# Mutating a minibinder against a bacterial pathogenicity locus protein

The target was a bacterial pathogenicity locus protein, possibly a single domain of it: MKMSEQSKKAILKNLQSLTNVGPAIAKKLYLIGIRTPEEAINADPEDLYRRLQEKLGCHVDRCVLYVFRGAKTGRPWPECSDKPKL

The starting binder was: SRKEELRKMAKKIFEMLRKATDVKRMGRLTAEVGADYYLKNNGIELSEEDKETLVNFILQFIKKEKQ

Folding the sequences together gives this model.
Amino acid sequence: MKMSEQSKKAILKNLQSLTNVGPAIAKKLYLIGIRTPEEAINADPEDLYRRLQEKLGCHVDRCVLYVFRGAKTGRPWPECSDKPKL
Amino acid sequence: SRKEELRKMAKKIFEMLRKATDVKRMGRLTAEVGADYYLKNNGIELSEEDKETLVNFILQFIKKEKQ
């Protein structure tokens, strides 16, 4: 079945219902094959981050991993870092 | 002016990003994440054009800090 431009827009808009997820991150989730908020929540944030770097072919800032963690748990991404603030 | 307002906003977002993550690793997606977070937290809606301008100013701050 053909994916219409309207279907992609609807998918992207729905992905933005996730905590921390705006237009830019919704597009990245779509790029790695995520189509629903449930899929993003059920995925391992480390796996999403790894898949995104593989798809883009370059390092991605770790704040994106924090975004994926916060989307899963409903927490603001700055609270989802690896390190205490300095 | 509108551009000056967006630049001031971009500086605030950059300062937040600098505290939250390593500036050496920042890129355009970092700037977009920061912009989306700031706009939502402050209840600000921007046109696509103004958001692009905002993100570009954040990128300018990132590039200067890396130098």
């Amino acid at each position: 079945m053909k994916m219409s431009e309207q279907s992609k827009k609807a998918i992207l808009k729905n992905l933005q219902s996730l905590t921390n997820v705006g237009p830019a991150i919704a597009k990245k989730l779509y790029l790695i094959g995520i189509r629903t908020p449930e899929e993003a929540i059920n995925a391992d944030p480390e796996d999403l981050y790894r898949r995104l770097q593989e798809k883009l072919g370059c390092h991605v800032d770790r704040c994106v991993l924090y975004v994926f963690r916060g989307a899963k748990t409903g927490r603001p991404w700055p609270e989802c870092s690896d390190k205490p603030k300095l | 002016s509108r551009k000056e307002e967006l630049r001031k906003m971009a500086k605030k977002i950059f300062e937040m990003l600098r505290k939250a993550t390593d500036v050496k690793r920042m890129g355009r997606l970092t700037a977009e994440v920061g912009a989306d977070y700031y706009l939502k937290n402050n209840g600000i809606e921007l046109s696509e054009e103004d958001k692009e301008t905002l993100v570009n100013f954040i990128l300018q701050f990132i590039k200067k800090e890396k130098q």

All structures and binding effects described here were computed, not measured.

## L29F/T30V

L29F/T30V pushed predicted binding downward. On binder helix 2, Phe29 met the same target residues as leucine (Ala24, Ile25, Lys28 and Val64), while Val30 kept target Cys63 and added Asp61. Binder Arg25 and Glu32 lost their contacts, perhaps because the bulkier ring altered how the helix sat.

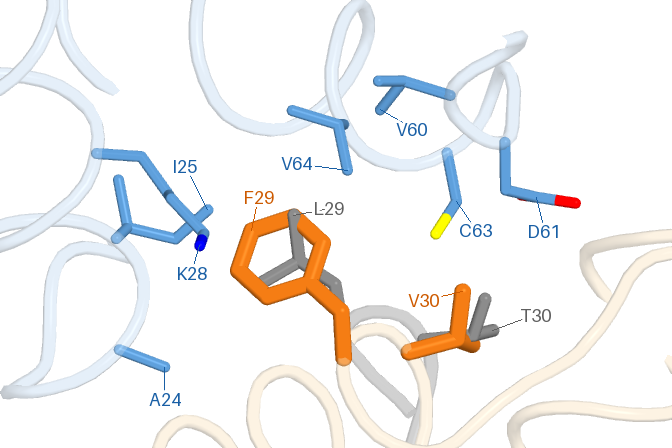
L29F/T30V, with old side chains gray and new ones orange, beside target Ile25, Asp61, Cys63 and Val64 in blue. These views use one predicted model apiece and draw its polar contacts as dashes; the text goes by what most predictions agree on, which may be fewer bonds.

## L17N/L29I

The starting binder next received L17N/L29I, and computed binding declined. Asn17, on helix 1, still lay against target Trp77, but a small amide probably covered the indole less well than leucine. Binder Ile29 exchanged target Ala24 for Val60.

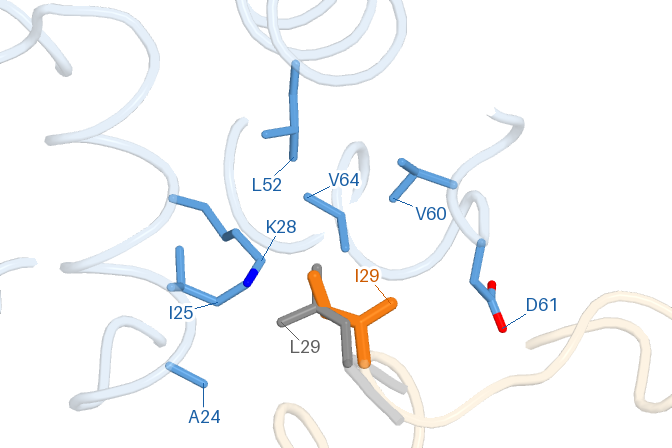
L29I among target Ala24, Ile25, Lys28, Val60 and Val64.

## L17M/R25Y/D36L

Following L17M/R25Y/D36L, the binder was expected to bind far less tightly. The replaced residues had touched target Trp77, His59 and Gly22, respectively. The variant could not be placed reliably on the target, leaving the cause unclear.

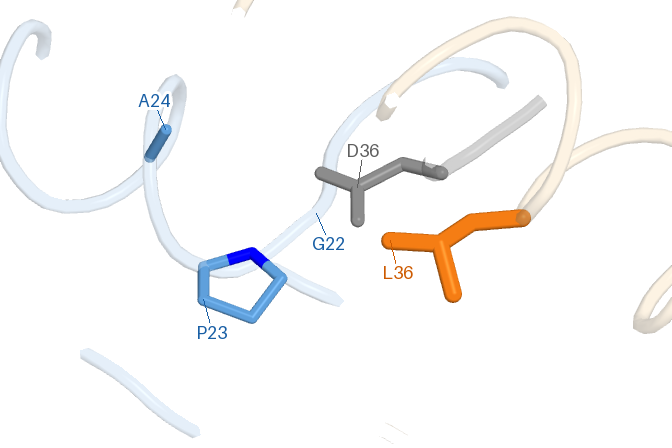
D36L beside target Gly22, Pro23 and Ala24.

## T30D/E32R

With T30D/E32R, the modelled binder held the target much less firmly. Binder Thr30 had rested on target Cys63, and Glu32 on target Ala24. No dependable arrangement emerged, although a new carboxylate near target Asp61 could have been repelled.

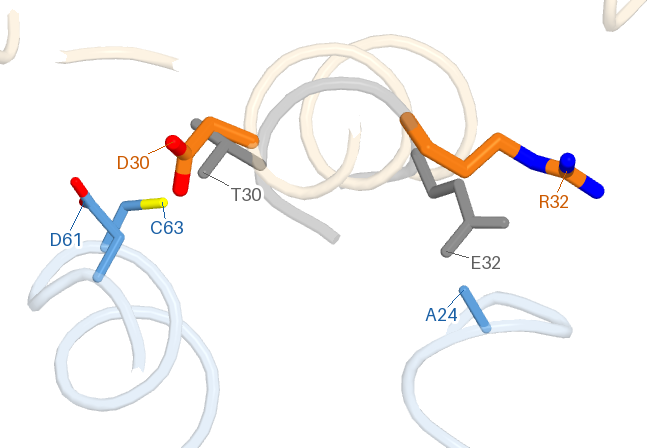
T30D/E32R near target Ala24, Asp61 and Cys63.

## L17I/E32D/D36S

When L17I/E32D/D36S was introduced, the predicted verdict was impairment. Binder Ile17 retained target Trp77, but the shorter Asp32 and Ser36 only grazed the target's Gly22–Ala24 stretch. Binder Thr21 also lost its hydrogen bond to target Asp61, and binder Arg25 approached the like-charged target Arg62. Any of these could have contributed.

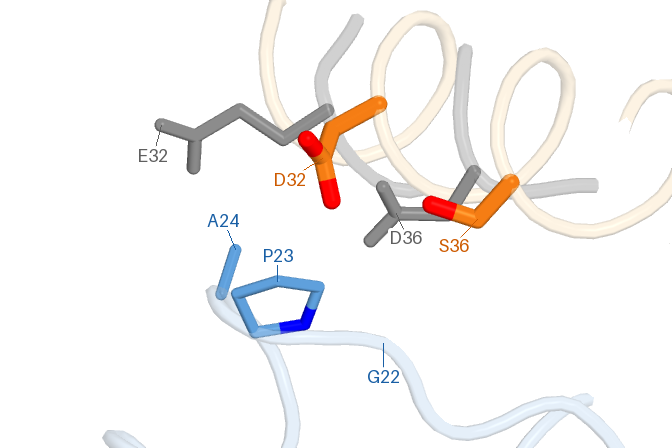
E32D/D36S alongside target Gly22, Pro23 and Ala24.

## V33T/D36H

In the V33T/D36H variant, computed recognition about equalled that of the running best, still the starting design. On helix 2, Thr33 added target Val67 and a backbone hydrogen bond to Trp77, while His36 extended from target Gly22 to Asn20 and Val21. The binder shifted and its Thr21 released target Asp61, so gains and losses may have cancelled. Neither mutation was kept.

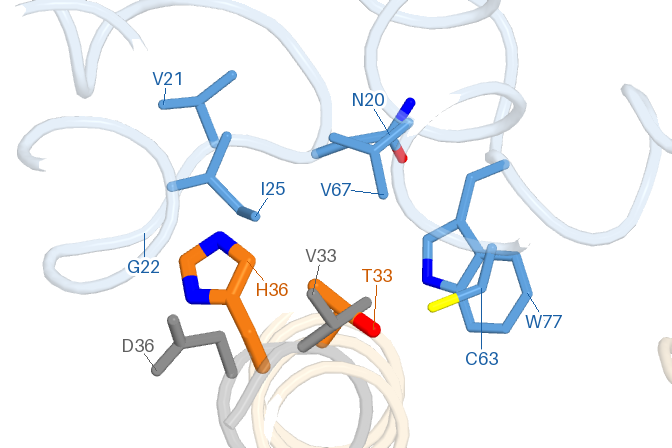
V33T/D36H with target Asn20, Gly22, Val67 and Trp77.

## R25H/K40R

R25H/K40R moved predicted binding upward, and the variant became the running best. Lys40, on binder helix 2, had lacked a steady partner, whereas Arg40 hydrogen-bonded to the target backbone at Gln16, Leu18 and Val21. A guanidinium group is well suited to bridging backbone carbonyls. In the binder loop, His25 only brushed target His59 and Asp61, making arginine the likelier contributor, though neither mutation was tested alone.

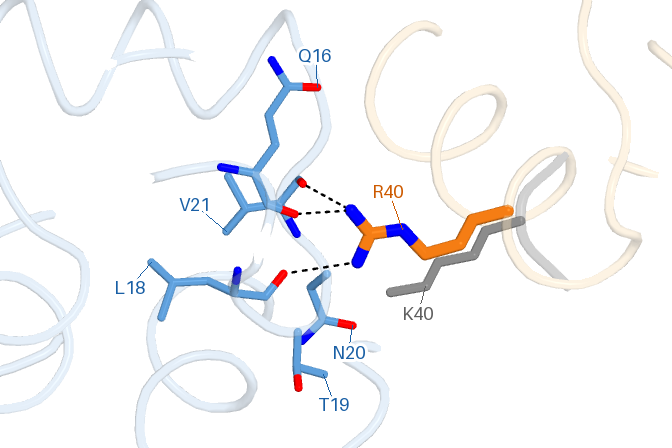
K40R beside target Gln16, Leu18 and Val21.

## L17I/T21K

The new running best was given L17I/T21K, and modelled binding fell steeply. Binder Ile17 stayed on target Trp77. In the loop, Thr21 had hydrogen-bonded to target Asp61 and touched Cys63, but Lys21 lay against target Lys83 instead. Trading a short hydroxyl group for a long cation beside another lysine plausibly hurt.

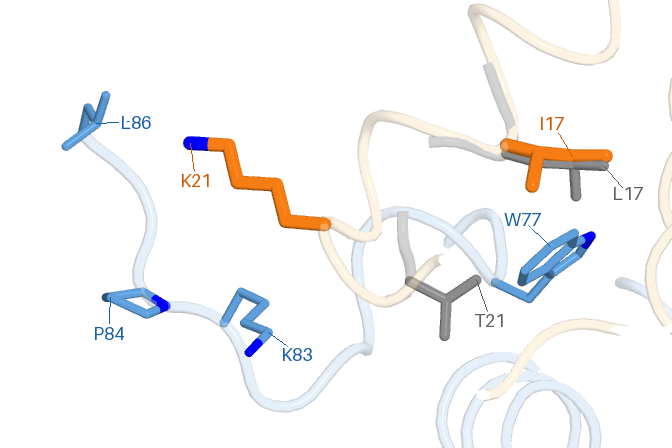
L17I/T21K near target Trp77 and Lys83, with the old binder superimposed on the new pose.

## L17H/R40K

After L17H/R40K, the binder was predicted to bind less tightly. His17 kept target Trp77 and added Cys63, while Lys40 reached the target backbone at Gln16 and Leu18 but missed Val21. This was consistent with arginine bridging that site better, although binder Leu29 also lost target Ile25.

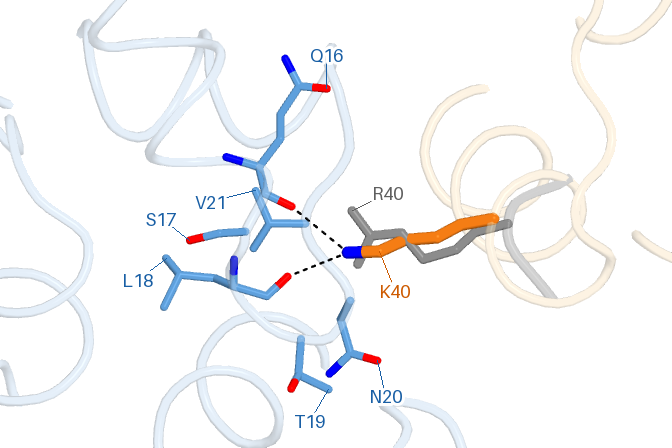
R40K next to target Gln16, Leu18 and Val21.

## K19A/T21S/L29F

With K19A/T21S/L29F, the binder's computed hold loosened. Position 19 on helix 1 remained peripheral, and Ser21 preserved the hydrogen bond to target Asp61. Phe29 added target Ala24 and Val60, yet binder Thr30, Glu32 and Val33 all lost contacts, suggesting that the ring was accommodated at its neighbours' expense.

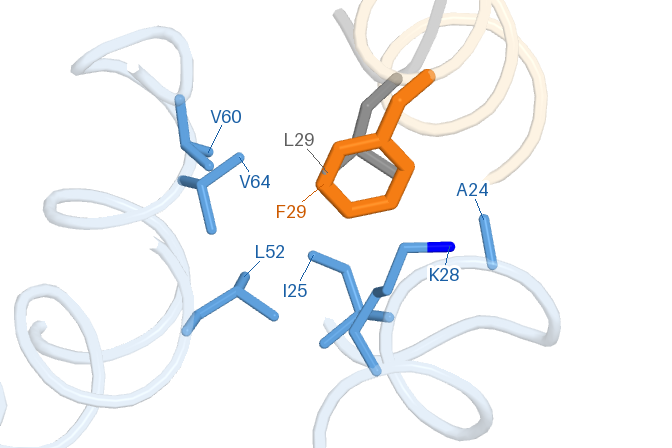
L29F among target Ala24, Ile25, Lys28, Val60 and Val64.

## L17H/K19A/T21S

Once L17H/K19A/T21S was introduced, the prediction was improvement, and these mutations were carried forward. His17 touched target Cys63 as well as Trp77, Ala19 skimmed target Lys83, and Ser21 kept the hydrogen bond to target Asp61. New hydrogen bonds joined binder Thr30 to Asp61 and the binder's Ala20 backbone to target Tyr66. The smaller serine may have let the loop settle closer. Since the preceding variant shared K19A/T21S, the difference between them lay in gaining His17, keeping Leu29, or both.

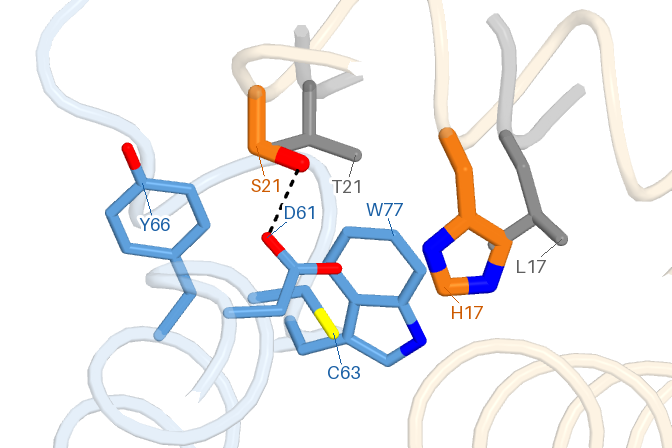
L17H/T21S with target Asp61, Cys63, Tyr66 and Trp77.

## A20Y/T30I

In the A20Y/T30I variant, predicted recognition was far poorer than in the running best. Tyr20, at the end of helix 1, reached target Pro78 and Ser81 but lost the backbone hydrogen bond to Tyr66. Ile30, lacking a hydroxyl, could touch target Asp61 but not bond to it. Added bulk apparently did not repay the lost polar pairings.

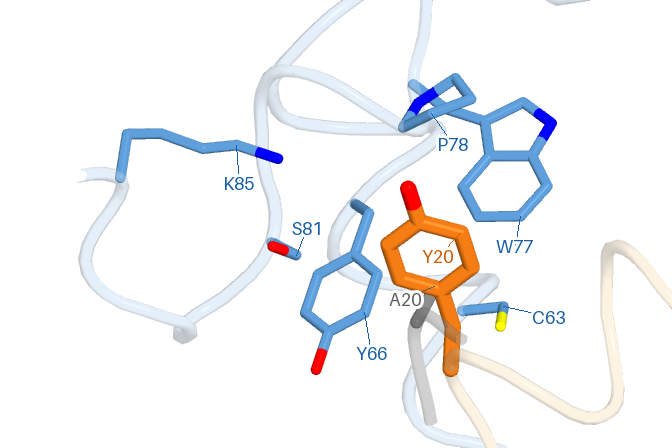
A20Y near target Tyr66, Trp77, Pro78 and Ser81.

## H25S/R40Q

H25S/R40Q drove computed binding down. Ser25 exchanged contact with target His59 for a hydrogen bond to Asp61. The shorter, neutral Gln40 scarcely reached target Gln16 and Val21 and made none of arginine's bonds to the backbone, a likely source of the decline.

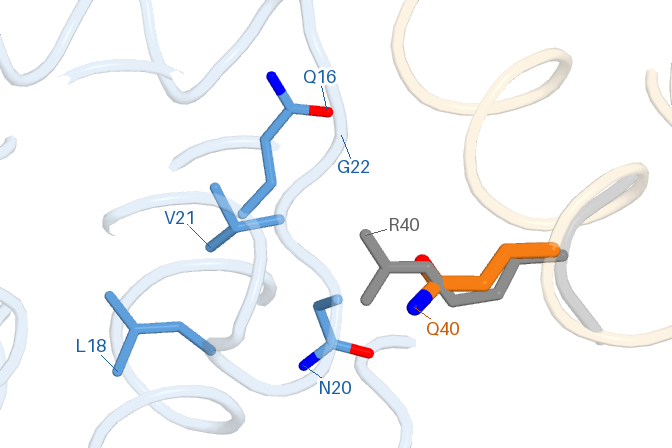
R40Q beside target Gln16, Leu18 and Val21.

## E4A/D36H

The next change was E4A/D36H, and predicted binding improved, making this the running best. Position 4 on helix 1 had no stable target contact before or after. His36 kept target Gly22 but gave up aspartate's contact with Pro23 and its hydrogen bond to the Ala24 backbone. Binder Arg40 also lost target Gln16. The contacts did not explain the gain.

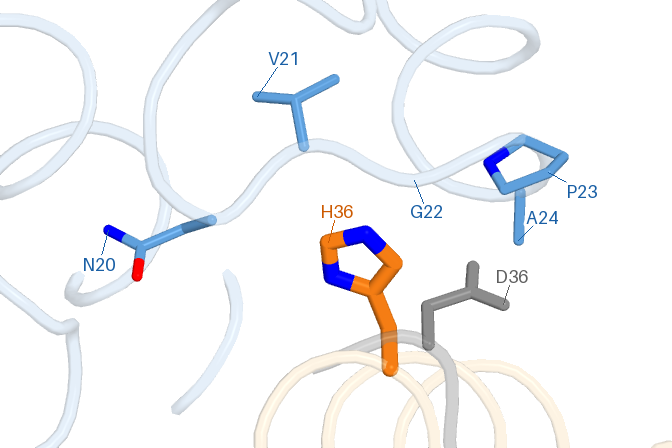
D36H alongside target Asn20 through Ala24.

## A19K/L29F

Following A19K/L29F, much weaker binding was expected. The backbone of binder Ala19 had bonded to target Lys83, and Leu29 had nestled against target Ala24, Ile25, Lys28 and Val64. No trustworthy complex was obtained, but the decline echoed the earlier Phe29 variants.

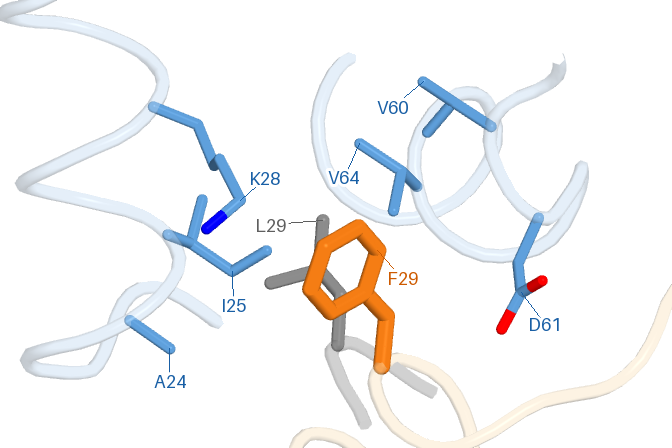
L29F near target Ala24, Ile25, Lys28 and Val64.

## H25Q/Y37F

With H25Q/Y37F, the binder's predicted grip was far weaker. Gln25 hydrogen-bonded to target His59, which histidine had simply touched, and paired backbones with target Arg62. On helix 2, Phe37 kept target Trp77 and Pro78 and added Pro76. However, the bonds from binder Ala20 to target Tyr66 and from binder Ser21 to target Asp61 disappeared, possibly outweighing those gains.

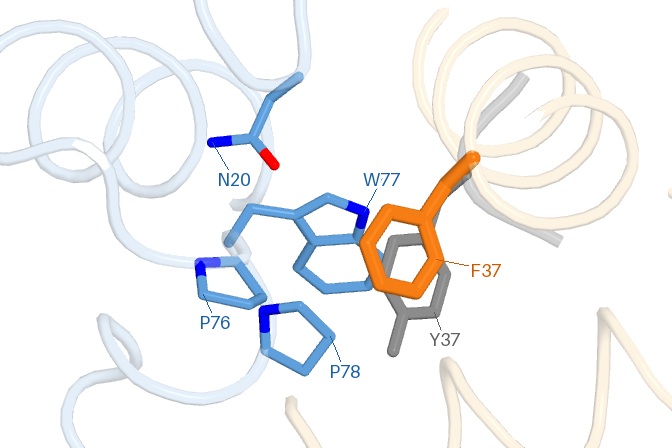
Y37F beside target Pro76, Trp77 and Pro78.

## A19S/L29Y

When A19S/L29Y was introduced, the computed verdict was severe impairment. Without a credible model of the complex, the fate of binder Ala19's bond to target Lys83 was unknown. Tyrosine, like phenylalanine, may have fitted poorly where leucine had met target Ile25 and Val64.

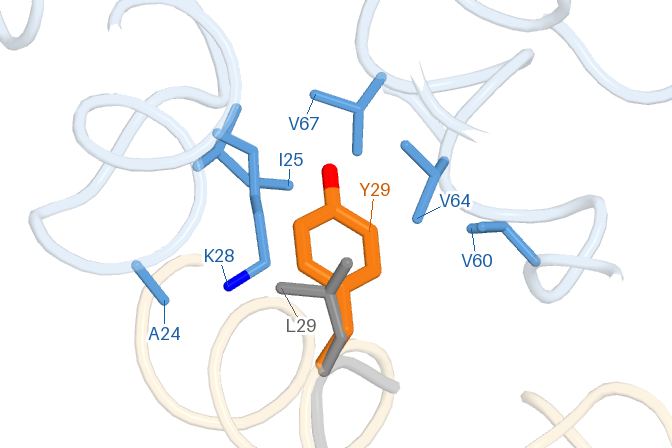
L29Y, superimposed on the earlier design's pose, near target Ile25, Lys28 and Val64.

## A20G/V33H

In the A20G/V33H variant, modelled recognition was much poorer than in the running best. Both replaced residues had touched target Trp77, with Val33 also meeting target Ile25, Cys63 and Val67. The variant's placement was uncertain. Glycine may have loosened helix 1, and histidine may have been too large for valine's nonpolar site.

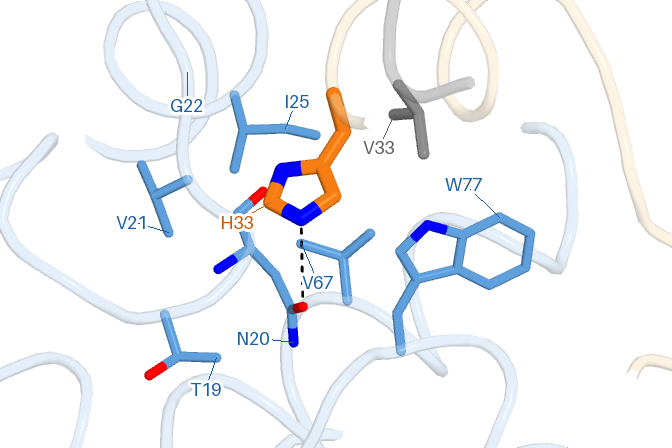
V33H among target Ile25, Val67 and Trp77.

## The final design and the target's preferences

The best design overall carried E4A/L17H/K19A/T21S/R25H/D36H/K40R and was predicted to bind far better than the start, through a confidently modelled interface: SRKAELRKMAKKIFEMHRAASDVKHMGRLTAEVGAHYYLRNNGIELSEEDKETLVNFILQFIKKEKQ

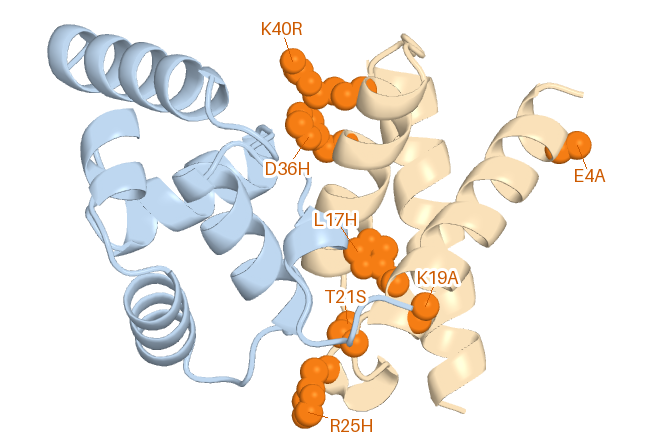
The final complex, with the target pale blue, the binder pale orange and side chains that differ from the start as orange spheres.

The predictions favored surrounding target Trp77 with binder Met16, His17, Ala20, Val33 and Tyr37, and seating Leu29 against target Ala24, Ile25, Lys28 and Val64. They favored small hydroxyl side chains at binder positions 21 and 30 to pair with target Asp61. At the margins, binder His25, Glu32 and His36 met target His59, Ala24 and Gly22, respectively. Arginine appeared preferable to lysine or glutamine at binder position 40, although it was not among the final model's steady contacts.

Because mutations always came in groups, each preference remained an inference. On that footing, the predictions disfavored aromatic rings at binder position 29, lysine at 21, loss of the hydroxyl at 30, glycine or tyrosine at 20, and histidine at 33. Extra contacts tended not to help when they came at the cost of the binder's hydrogen bonds to target Asp61 and Tyr66.